Interviewer: The target is the archease domain-containing protein from Thermoanaerobaculum, possibly one domain of a longer chain: MGAVRFRQLPHTADVRLAVYGQNEEELMRHLALGIGHLVLGRTPQGPPKSSHHFPLPQDDLAARLVRVGNEVVFWLFAKGQVTVDVRLEGQDAELHLRPLSPRSTPHFEIKAVTFHALRPQARGKGGLAAVLTLDL
The starting binder is a 77-residue minibinder: SSEEETEEILELLEEIFEDVADILNGGTIDLFVVSFPKEYVSDEQVRAVIKEVEEKHPDVTISLEIDGDYYWAIFTQ

Here is the predicted structure of the unmutated complex.
């Protein structure tokens, strides 16, 4: 389900991901799950086996999302660890991680996550959508 | 109310889907994926938004997948 379409992408494909969340933590979690889904063909799941705690920039949401996205990418491609959850702890974030299954081969590699846009709240309620570019 | 929240989310999704379709028609992006939680909207509501967008952008295909607690709308040309 889904994986066949990503297998048809050219090696130089440009990919954008939009994720929705009602708050910052949800956006970060959905970004992490979206990255995993795109790369692996299914949403990361299962109980975490480890975690990684790291500081976030203090100023704006865009910088914070980019920092989380790049941390997720690093752990996936450099350390073989899939992110199954993201939690905010004060001014820091915590990735909840599982080892990549030998049966789960990434369909492509992401080199970096960069920021594209935030969609403003319509009508003053609801959440935000964040759009990130995944550099392959 | 729950109905008002759902209407607001559907309007946001429609705006995002239209923007994504316009970006794809510009020819600079090969794949665009929009992810949003299933709990906010029904299958019927999401498919109605997709149909409306595809009618306006006949060169864009929007595939809807459900995986975990999320919809995954996958935009291709």
């Amino acid at each position: 389900m889904g994986a066949v379409r990503f297998r048809q992408l050219p090696h130089t494909a440009d990919v954008r991901l939009a994720v929705y969340g009602q708050n910052e933590e949800e956006l970060m979690r959905h970004l992490a799950l979206g990255i995993g889904h795109l790369v692996l063909g299914r949403t990361p799941q299962g109980p975490p086996k480890s975690s990684h705690h790291f500081p976030l920039p203090q100023d704006d949401l865009a910088a914070r999302l980019v920092r989380v996205g790049n941390e997720v990418v690093f752990w996936l491609f450099a350390k073989g660890q899939v992110t199954v959850d993201v939690r905010l702890e004060g001014q820091d974030a915590e990735l909840h991680l599982r080892p990549l299954s030998p049966r789960s081969t990434p369909h492509f590699e992401i080199k970096a996550v960069t920021f594209h846009a935030l969609r403003p709240q319509a009508r003053g309620k609801g959440g935000l959508a964040a759009v990130l570019t995944l550099d392959l | 109310s729950s109905e008002e929240e759902t209407e607001e989310i559907l309007e946001l999704l429609e705006e995002i889907f239209e923007d994504v379709a316009d970006i794809l028609n510009g020819g600079t992006i090969d794949l665009f994926v929009v992810s949003f939680p299933k709990e906010y909207v029904s299958d019927e509501q999401v498919r109605a938004v997709i149909k409306e967008v595809e009618e306006k952008h006949p060169d864009v295909t929007i595939s809807l997948e459900i995986d975990g607690d999320y919809y995954w709308a996958i935009f291709t040309q």
Where does the binder sit on the target?

Designer: Mostly along the target's edge strand, V15 to G21, where binder strand 31–35 pairs with it backbone to backbone. The binder's first helix lies near target residues R119, R123 and A129. Its later strands, with D67, Y70 and W72, cover a target helix that includes H30, L33, G34 and H37. Everything here is computed, both the structures and the verdicts on binding; no laboratory affinity measurement supports them.

Interviewer: The first variant is I9M/I16N/L31M/I66W. On the binder's helix, I9 sits only near the target's Y20, while I16 packs against A129. L31, on the pairing strand, covers L9 and V15 and bonds through its backbone to D14 and R16. I66 has no steady contact. Do these substitutions do anything to predicted binding at all?

Designer: Yes, they weaken it, and the predicted loss is large. The starting design stays the incumbent. The model gives no reliable placement for the new side chains, so there are no new contacts to describe. One possible cause is N16, which puts a polar group where a greasy one met A129, but four changes came together and none can be blamed alone.

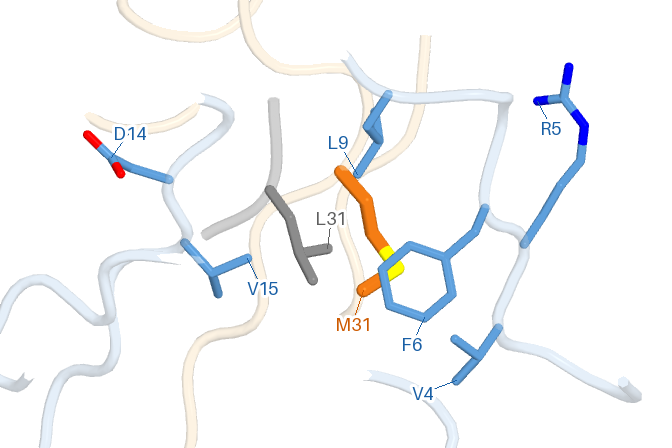
L31M beside target residues V4, R5, F6, L9, D14 and V15, with the old side chain in gray, the new one in orange and the target in blue. Here and below, any dashes link polar atoms that lie close in one sampled model; only those that persist from model to model count as bonds in the text.

Interviewer: Next, V33F/S35M, both on the pairing strand. V33 packs on the target's L17 and L38, and S35 makes only backbone bonds, to A18 and Y20. Would this be a gain or a loss for binding?

Designer: A gain, by prediction, and this variant becomes the incumbent. F33 packs on V15 and L38, and M35 now reaches V19, H30, L33 and G34. Both keep their backbone bonds, though D30 and L31 lose theirs to D14. The likely reason is more greasy surface against a greasy patch; the pair doesn't show which substitution matters more.

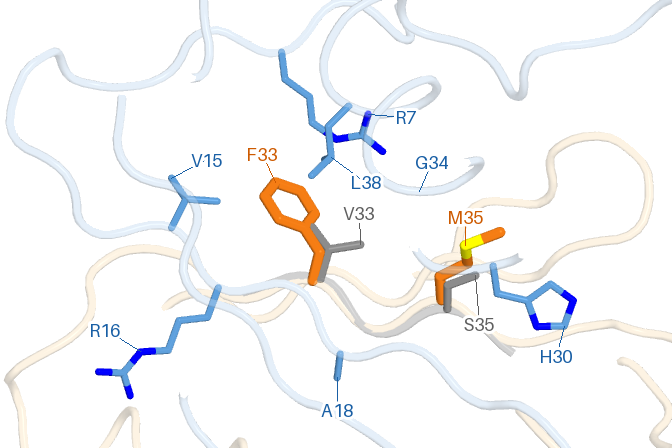
V33F and S35M beside target residues R7, V15, R16, A18, H30, G34 and L38.

Interviewer: Then E8M/F32H. E8, on the helix, packs on the target's K125; F32, on the strand, packs on R16 and V131. Is this variant predicted to bind less well than the incumbent?

Designer: No, just as well, so the incumbent stays. M8 shifts to R123 and G126, while H32 keeps R16 but loses V131. Elsewhere, D30 gains a salt bridge with R16. Gains and losses may simply offset each other.

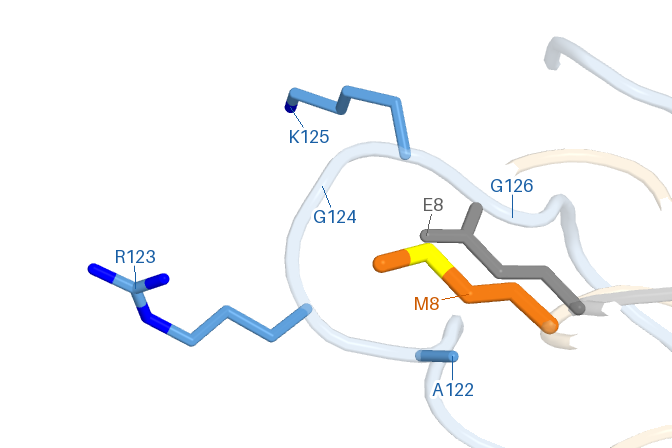
E8M beside target residues A122, R123, G124, K125 and G126.

Interviewer: T28E is a single substitution in the loop before the strand, where T28 only comes near the target's D14. Is predicted binding lower or higher afterwards?

Designer: Neither; it is essentially the same, and the incumbent is kept. E28 has no steady contact with the target, so there is probably little for its charge to act on.

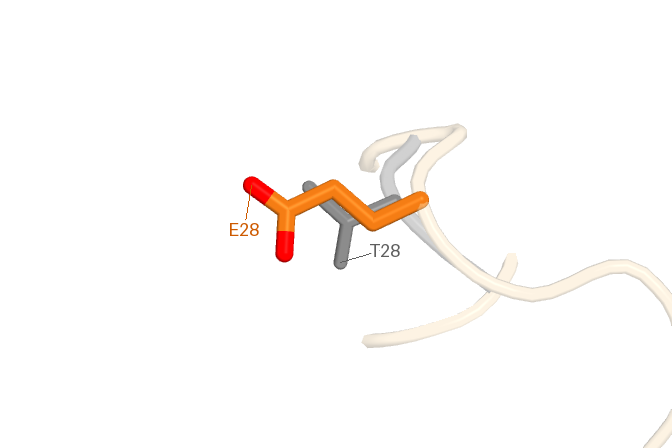
T28E, with no target residue close enough to be drawn.

Interviewer: What about P37T/D67Y? P37, at the end of the pairing strand, packs on Y20 and H30. D67, on the next strand, hydrogen-bonds to H37 and T43 and also packs on R42. Harmful or helpful?

Designer: Harmful, according to the prediction, and the incumbent stands. T37 merely comes near E26 and H30, and Y67 packs on H37 but makes none of the old hydrogen bonds. Losing the acid beside H37 and T43 is a plausible cause, though P37T could share the blame.

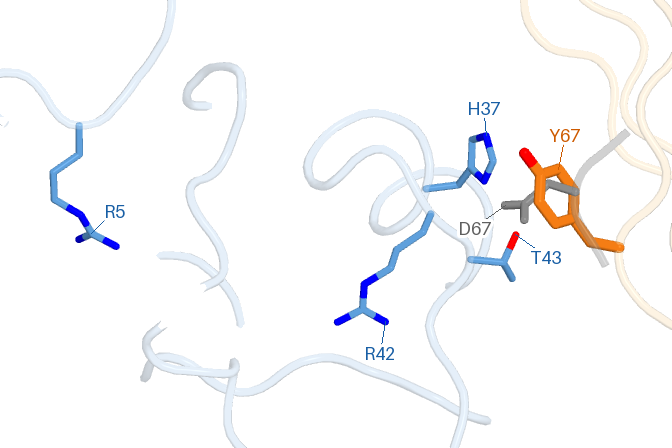
D67Y beside target residues R5, H37, R42 and T43.

Interviewer: Now D19E/D67T/Y70E/W72H. D19, on the helix, has a salt bridge with R119. D67 bonds to H37 and T43. Y70 packs on H30, L33 and T43, and W72 on L17, G34, H37 and L38. How does that look for binding?

Designer: Poor; binding is predicted to deteriorate, and the incumbent remains. The binder shifts on the target. E19 and T67 have no steady contacts, E70 finds a salt bridge with the target's R29, and H72 touches only T43. Swapping two large aromatics for more polar groups probably hurts on this greasy surface, but the four substitutions can't be separated.

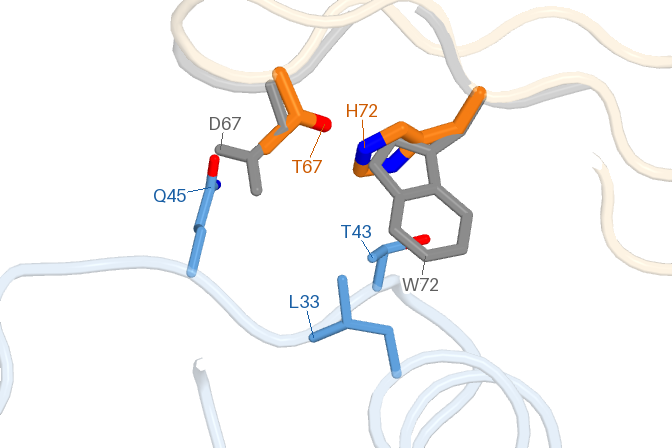
W72H and D67T beside target residues L33, T43 and Q45, with the old binder laid onto the new pose.

Interviewer: Y70F changes that strand position alone. Y70 packs on H30, L33 and T43, and its hydroxyl has no hydrogen bond to the target in the incumbent. Does the substitution do anything to predicted binding?

Designer: Yes, it strengthens it, and the variant becomes the incumbent. F70 packs on the same three residues. The likely benefit is shedding a polar group that had no partner there. It comes even though M35 loses its backbone bond to Y20 and P37 its contact with H30.

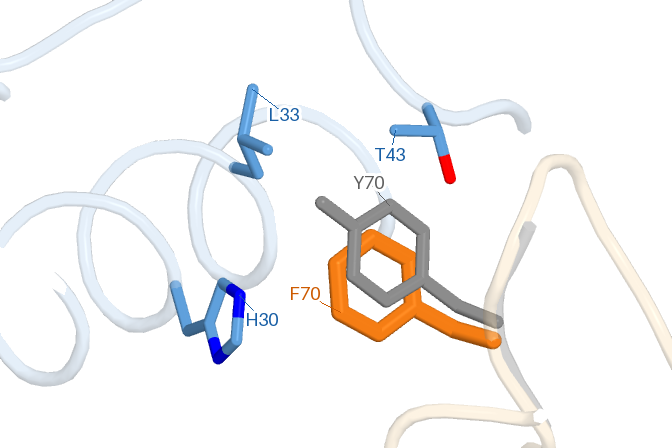
Y70F beside target residues H30, L33 and T43.

Interviewer: T28E comes up again, now on the new incumbent, where T28 has no steady contact. Would it be a gain or a loss this time?

Designer: Neither one, by prediction, so the incumbent stays. E28 only comes near D14. P37 regains H30 while Y40 loses a hydrogen bond to Q22. The loop position still seems too far from the target to matter much.

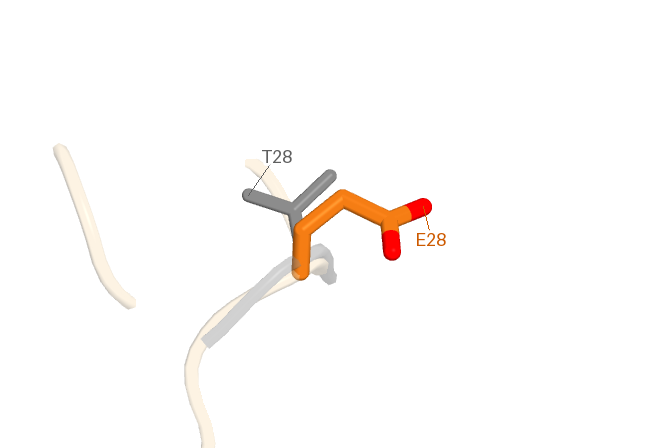
T28E on the newer design, with no target residue close enough to be drawn.

Interviewer: F33W enlarges the side chain on the pairing strand. F33 packs on V15 and L38, with backbone bonds to R16 and A18. Is the variant expected to bind less well than the incumbent?

Designer: Yes, less well, and the incumbent is kept. W33 holds the backbone bonds and L38, and adds F6 and H37, but gives up V15. Meanwhile W72 loses L17 and L38. The larger ring may be crowding its neighbor.

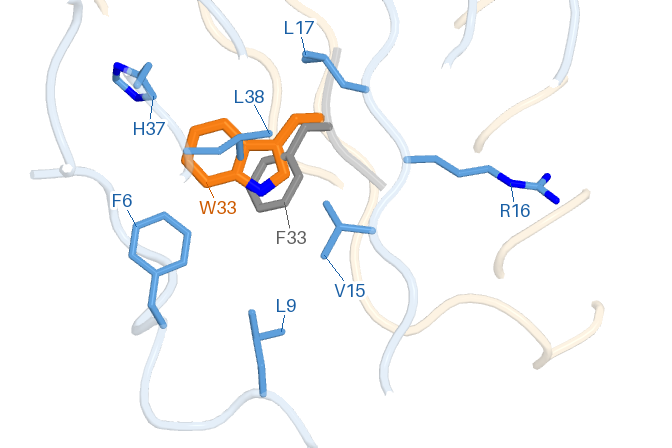
F33W beside target residues F6, L9, V15, R16, L17, H37 and L38.

Interviewer: Next, I29V/L31I, at the start of the pairing strand. I29 packs on R16 and L31 on L9. Is predicted binding lower or higher afterwards?

Designer: Higher, and this variant takes over as the incumbent. V29 still packs on R16. I31 covers L9 and V15 and has backbone bonds to D14 and R16, and D30 also bonds to D14 again. Both substitutions stay greasy, so a better fit along the strand is the likelier explanation, with the credit shared.

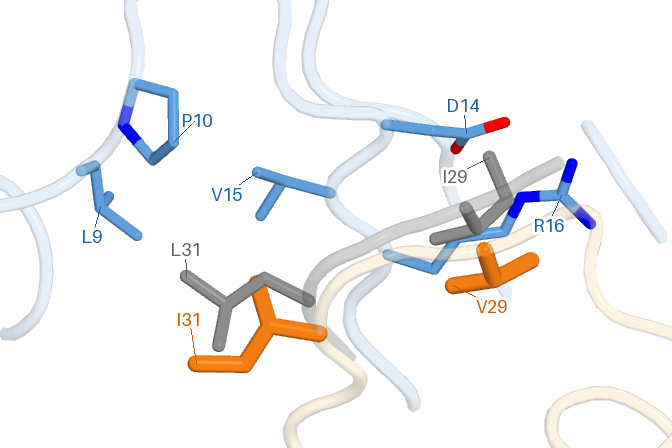
L31I and I29V beside target residues L9, P10, D14, V15 and R16.

Interviewer: L12A/F36M trims two residues that both pack on the target's Y20, L12 from the helix and F36 from the strand. Harmful or helpful?

Designer: Harmful, apparently, in the prediction; the incumbent holds. A12 and M36 both still touch Y20, while M35 loses V19. Giving up the aromatic ring at 36 is one possible cause, but this pair can't settle it.

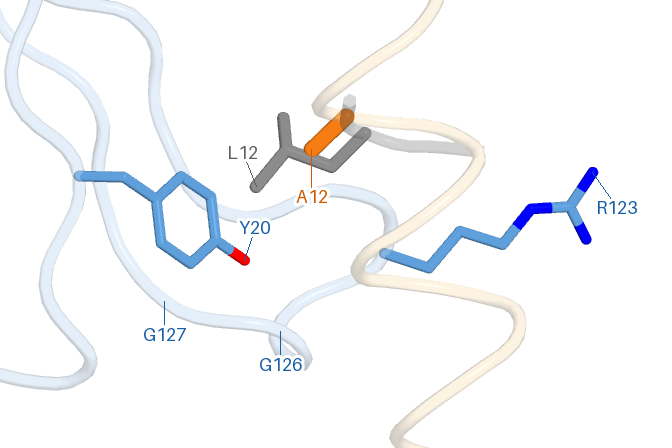
L12A beside target residues Y20, R123, G126 and G127.

Interviewer: E8S/E15S takes two charges off the helix. E8 hydrogen-bonds to the backbone of K125, and E15 has a salt bridge with R123. How does it look for binding?

Designer: Unremarkable, with predicted binding unchanged and the incumbent kept. S8 bonds to Q121 and S15 to R119. Serine is still polar, so new hydrogen bonds may make up for the lost charge.

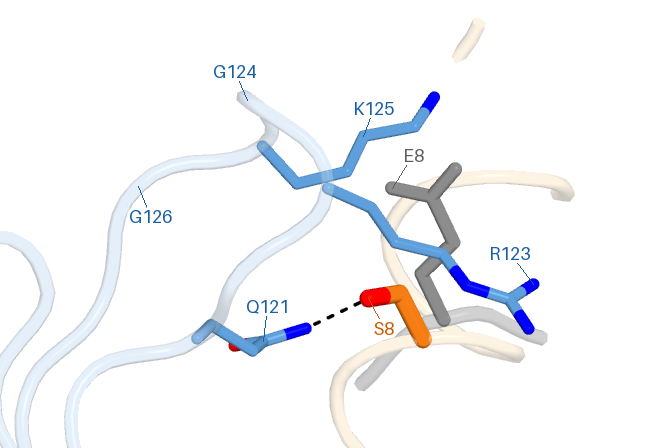
E8S beside target residues Q121, R123, G124, K125 and G126.

Interviewer: Then E5D/E65F. E5, early in the helix, packs on K125; E65, on a strand, only comes near G2 and V4. Do they do anything to predicted binding?

Designer: Not really; the effect is neutral, and the incumbent stays. D5 forms a salt bridge with K125 and F65 packs on H37. Why these extra contacts bring no gain isn't clear from the model.

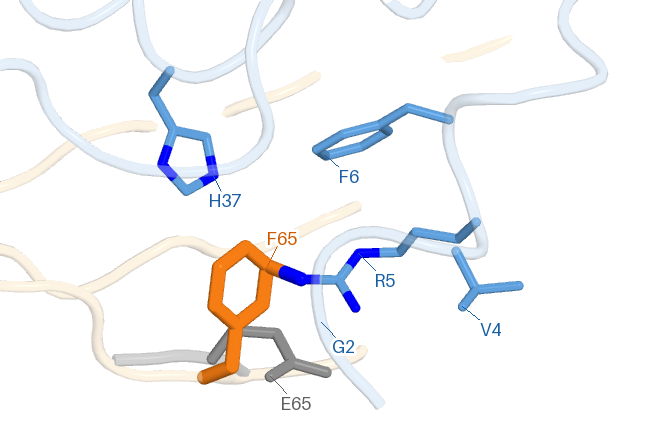
E65F beside target residues G2, V4, R5, F6 and H37.

Interviewer: L12A returns in L12A/D30K/E54Q/W72F. L12 packs on Y20. D30, in the loop, packs on A13 and bonds to D14. E54, on the second helix, touches nothing on the target. W72 covers L17, G34, H37 and L38. A gain or a loss?

Designer: A gain, by prediction, and the variant becomes the incumbent. A12 keeps Y20, K30 only comes near P10, and Q54 still has no contact. F72 packs on G34, H37 and T43, giving up L17 and L38. Removing a negative charge beside the target's D14 may help, but four substitutions share the credit. At least L12A isn't ruinous in this setting.

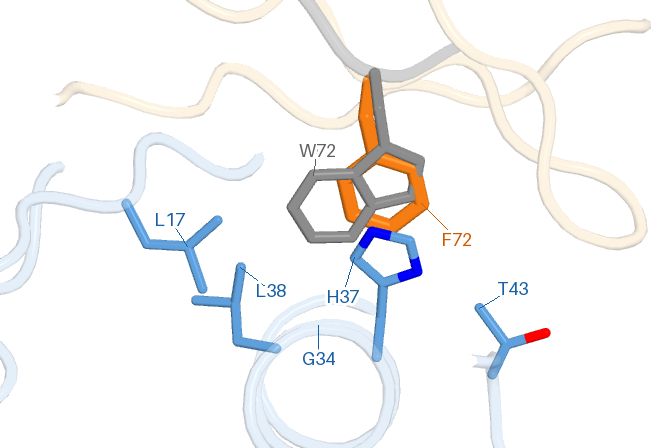
W72F beside target residues L17, G34, H37, L38 and T43.

Interviewer: I23D is next. I23, toward the end of the first helix, only comes near R16 and H116. Is the variant predicted to bind less well than the incumbent?

Designer: Yes, less well, so the incumbent stays. D23 does gain a salt bridge with R16, yet the binder shifts and Y40 loses Y20, Q22 and E26. A charge in place of a greasy side chain probably costs more than the new bridge returns.

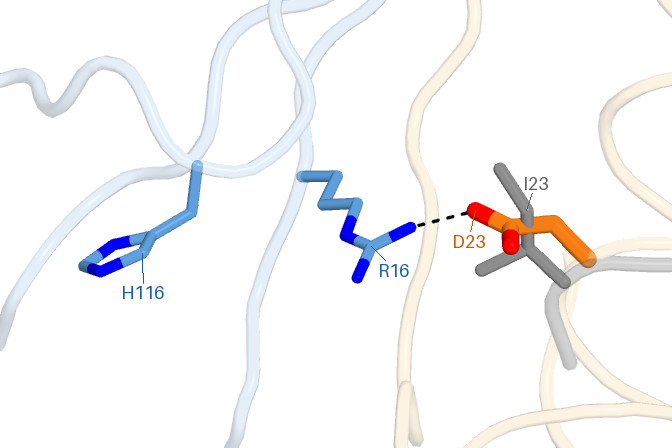
I23D beside target residues R16 and H116.

Interviewer: F33V puts valine back at 33, where F33 packs on V15 and L38 and pairs with R16 and A18. Is predicted binding lower or higher?

Designer: Neither; it is essentially the same, and the incumbent remains. V33 packs on F6 and L17 and keeps both backbone bonds. F72 loses G34 and T43, while D67 gains hydrogen bonds to T43. A smaller greasy residue seems to be enough here.

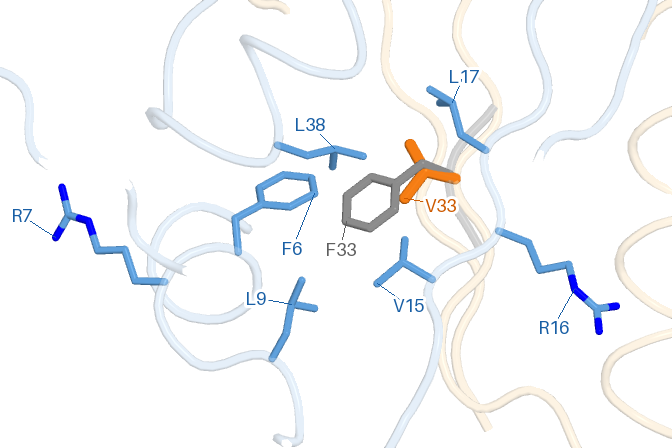
F33V beside target residues F6, R7, L9, V15, R16, L17 and L38.

Interviewer: I23S tries a small polar residue at 23, again replacing an isoleucine that only comes near R16 and H116. Harmful or helpful?

Designer: Harmful, and the predicted loss is large; the incumbent stays. S23 comes near R16 only. The binder shifts, and E8, I16 and D19 lose K125, A129 and R119. As with aspartate, losing the greasy side chain is the likely problem.

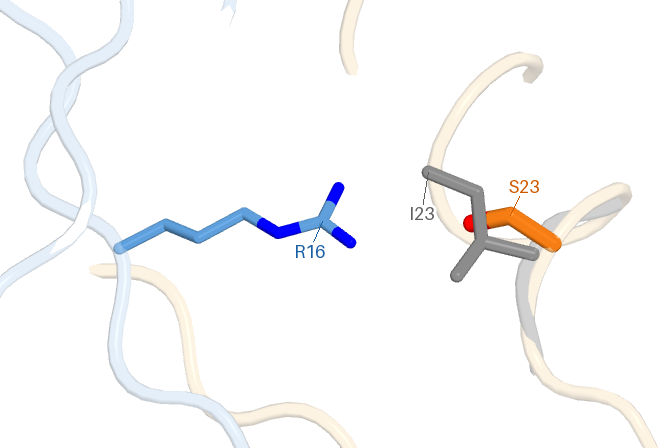
I23S beside target residue R16, with the old binder laid onto the new pose.

Interviewer: Last, K38R, in the loop after the pairing strand. K38 has no steady contact with the target. How does it look?

Designer: Poor; binding is predicted to deteriorate, and the incumbent is kept. R38 touches nothing either, and the one recorded loss is I9's contact with Y20. The charge is unchanged, and the contacts don't explain the result.

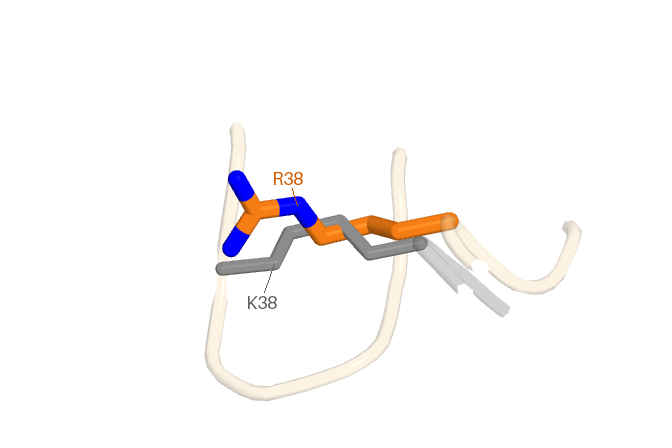
K38R, with no target residue close enough to be drawn.

Interviewer: So which design finishes on top?

Designer: The one carrying L12A/I29V/D30K/L31I/V33F/S35M/E54Q/Y70F/W72F, predicted to bind far better than the starting design: SSEEETEEILEALEEIFEDVADILNGGTVKIFFVMFPKEYVSDEQVRAVIKEVQEKHPDVTISLEIDGDFYFAIFTQ

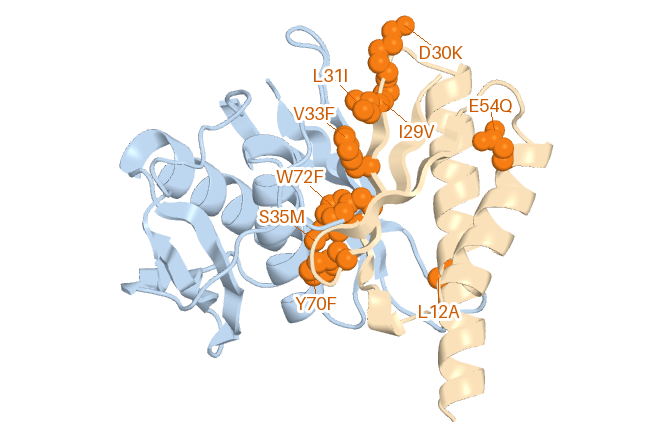
The whole final complex, with the target in pale blue, the binder in pale orange and the side chains that differ from the start as orange spheres.

Interviewer: What does this target want from a binder?

Designer: The predictions favor a greasy strand paired with the target's R16 and A18. Position 31 suits isoleucine, and 35 suits methionine, which reaches H30, L33 and G34. Position 33 accepts phenylalanine or valine, but tryptophan looks too big.

Against the target's helix, phenylalanine at 70 is the clearest single gain. Phenylalanine at 72 arrived in a winning group, and polar replacements at both positions fell within a losing one. Between them, D67 is worth keeping for its bonds to H37 and T43, since both variants that replaced it lost ground, though never alone.

On the first helix, keep isoleucine at 23: both polar replacements hurt, even the one that gained a salt bridge. D19 facing R119 also looks worth keeping, on thinner evidence. Positions 5, 8 and 15 tolerate change, as does 28 in the loop. Leave K38 alone, even though its role is unexplained.

Above all, avoid polar groups where the binder needs greasy ones, and don't assume that a new contact means better binding.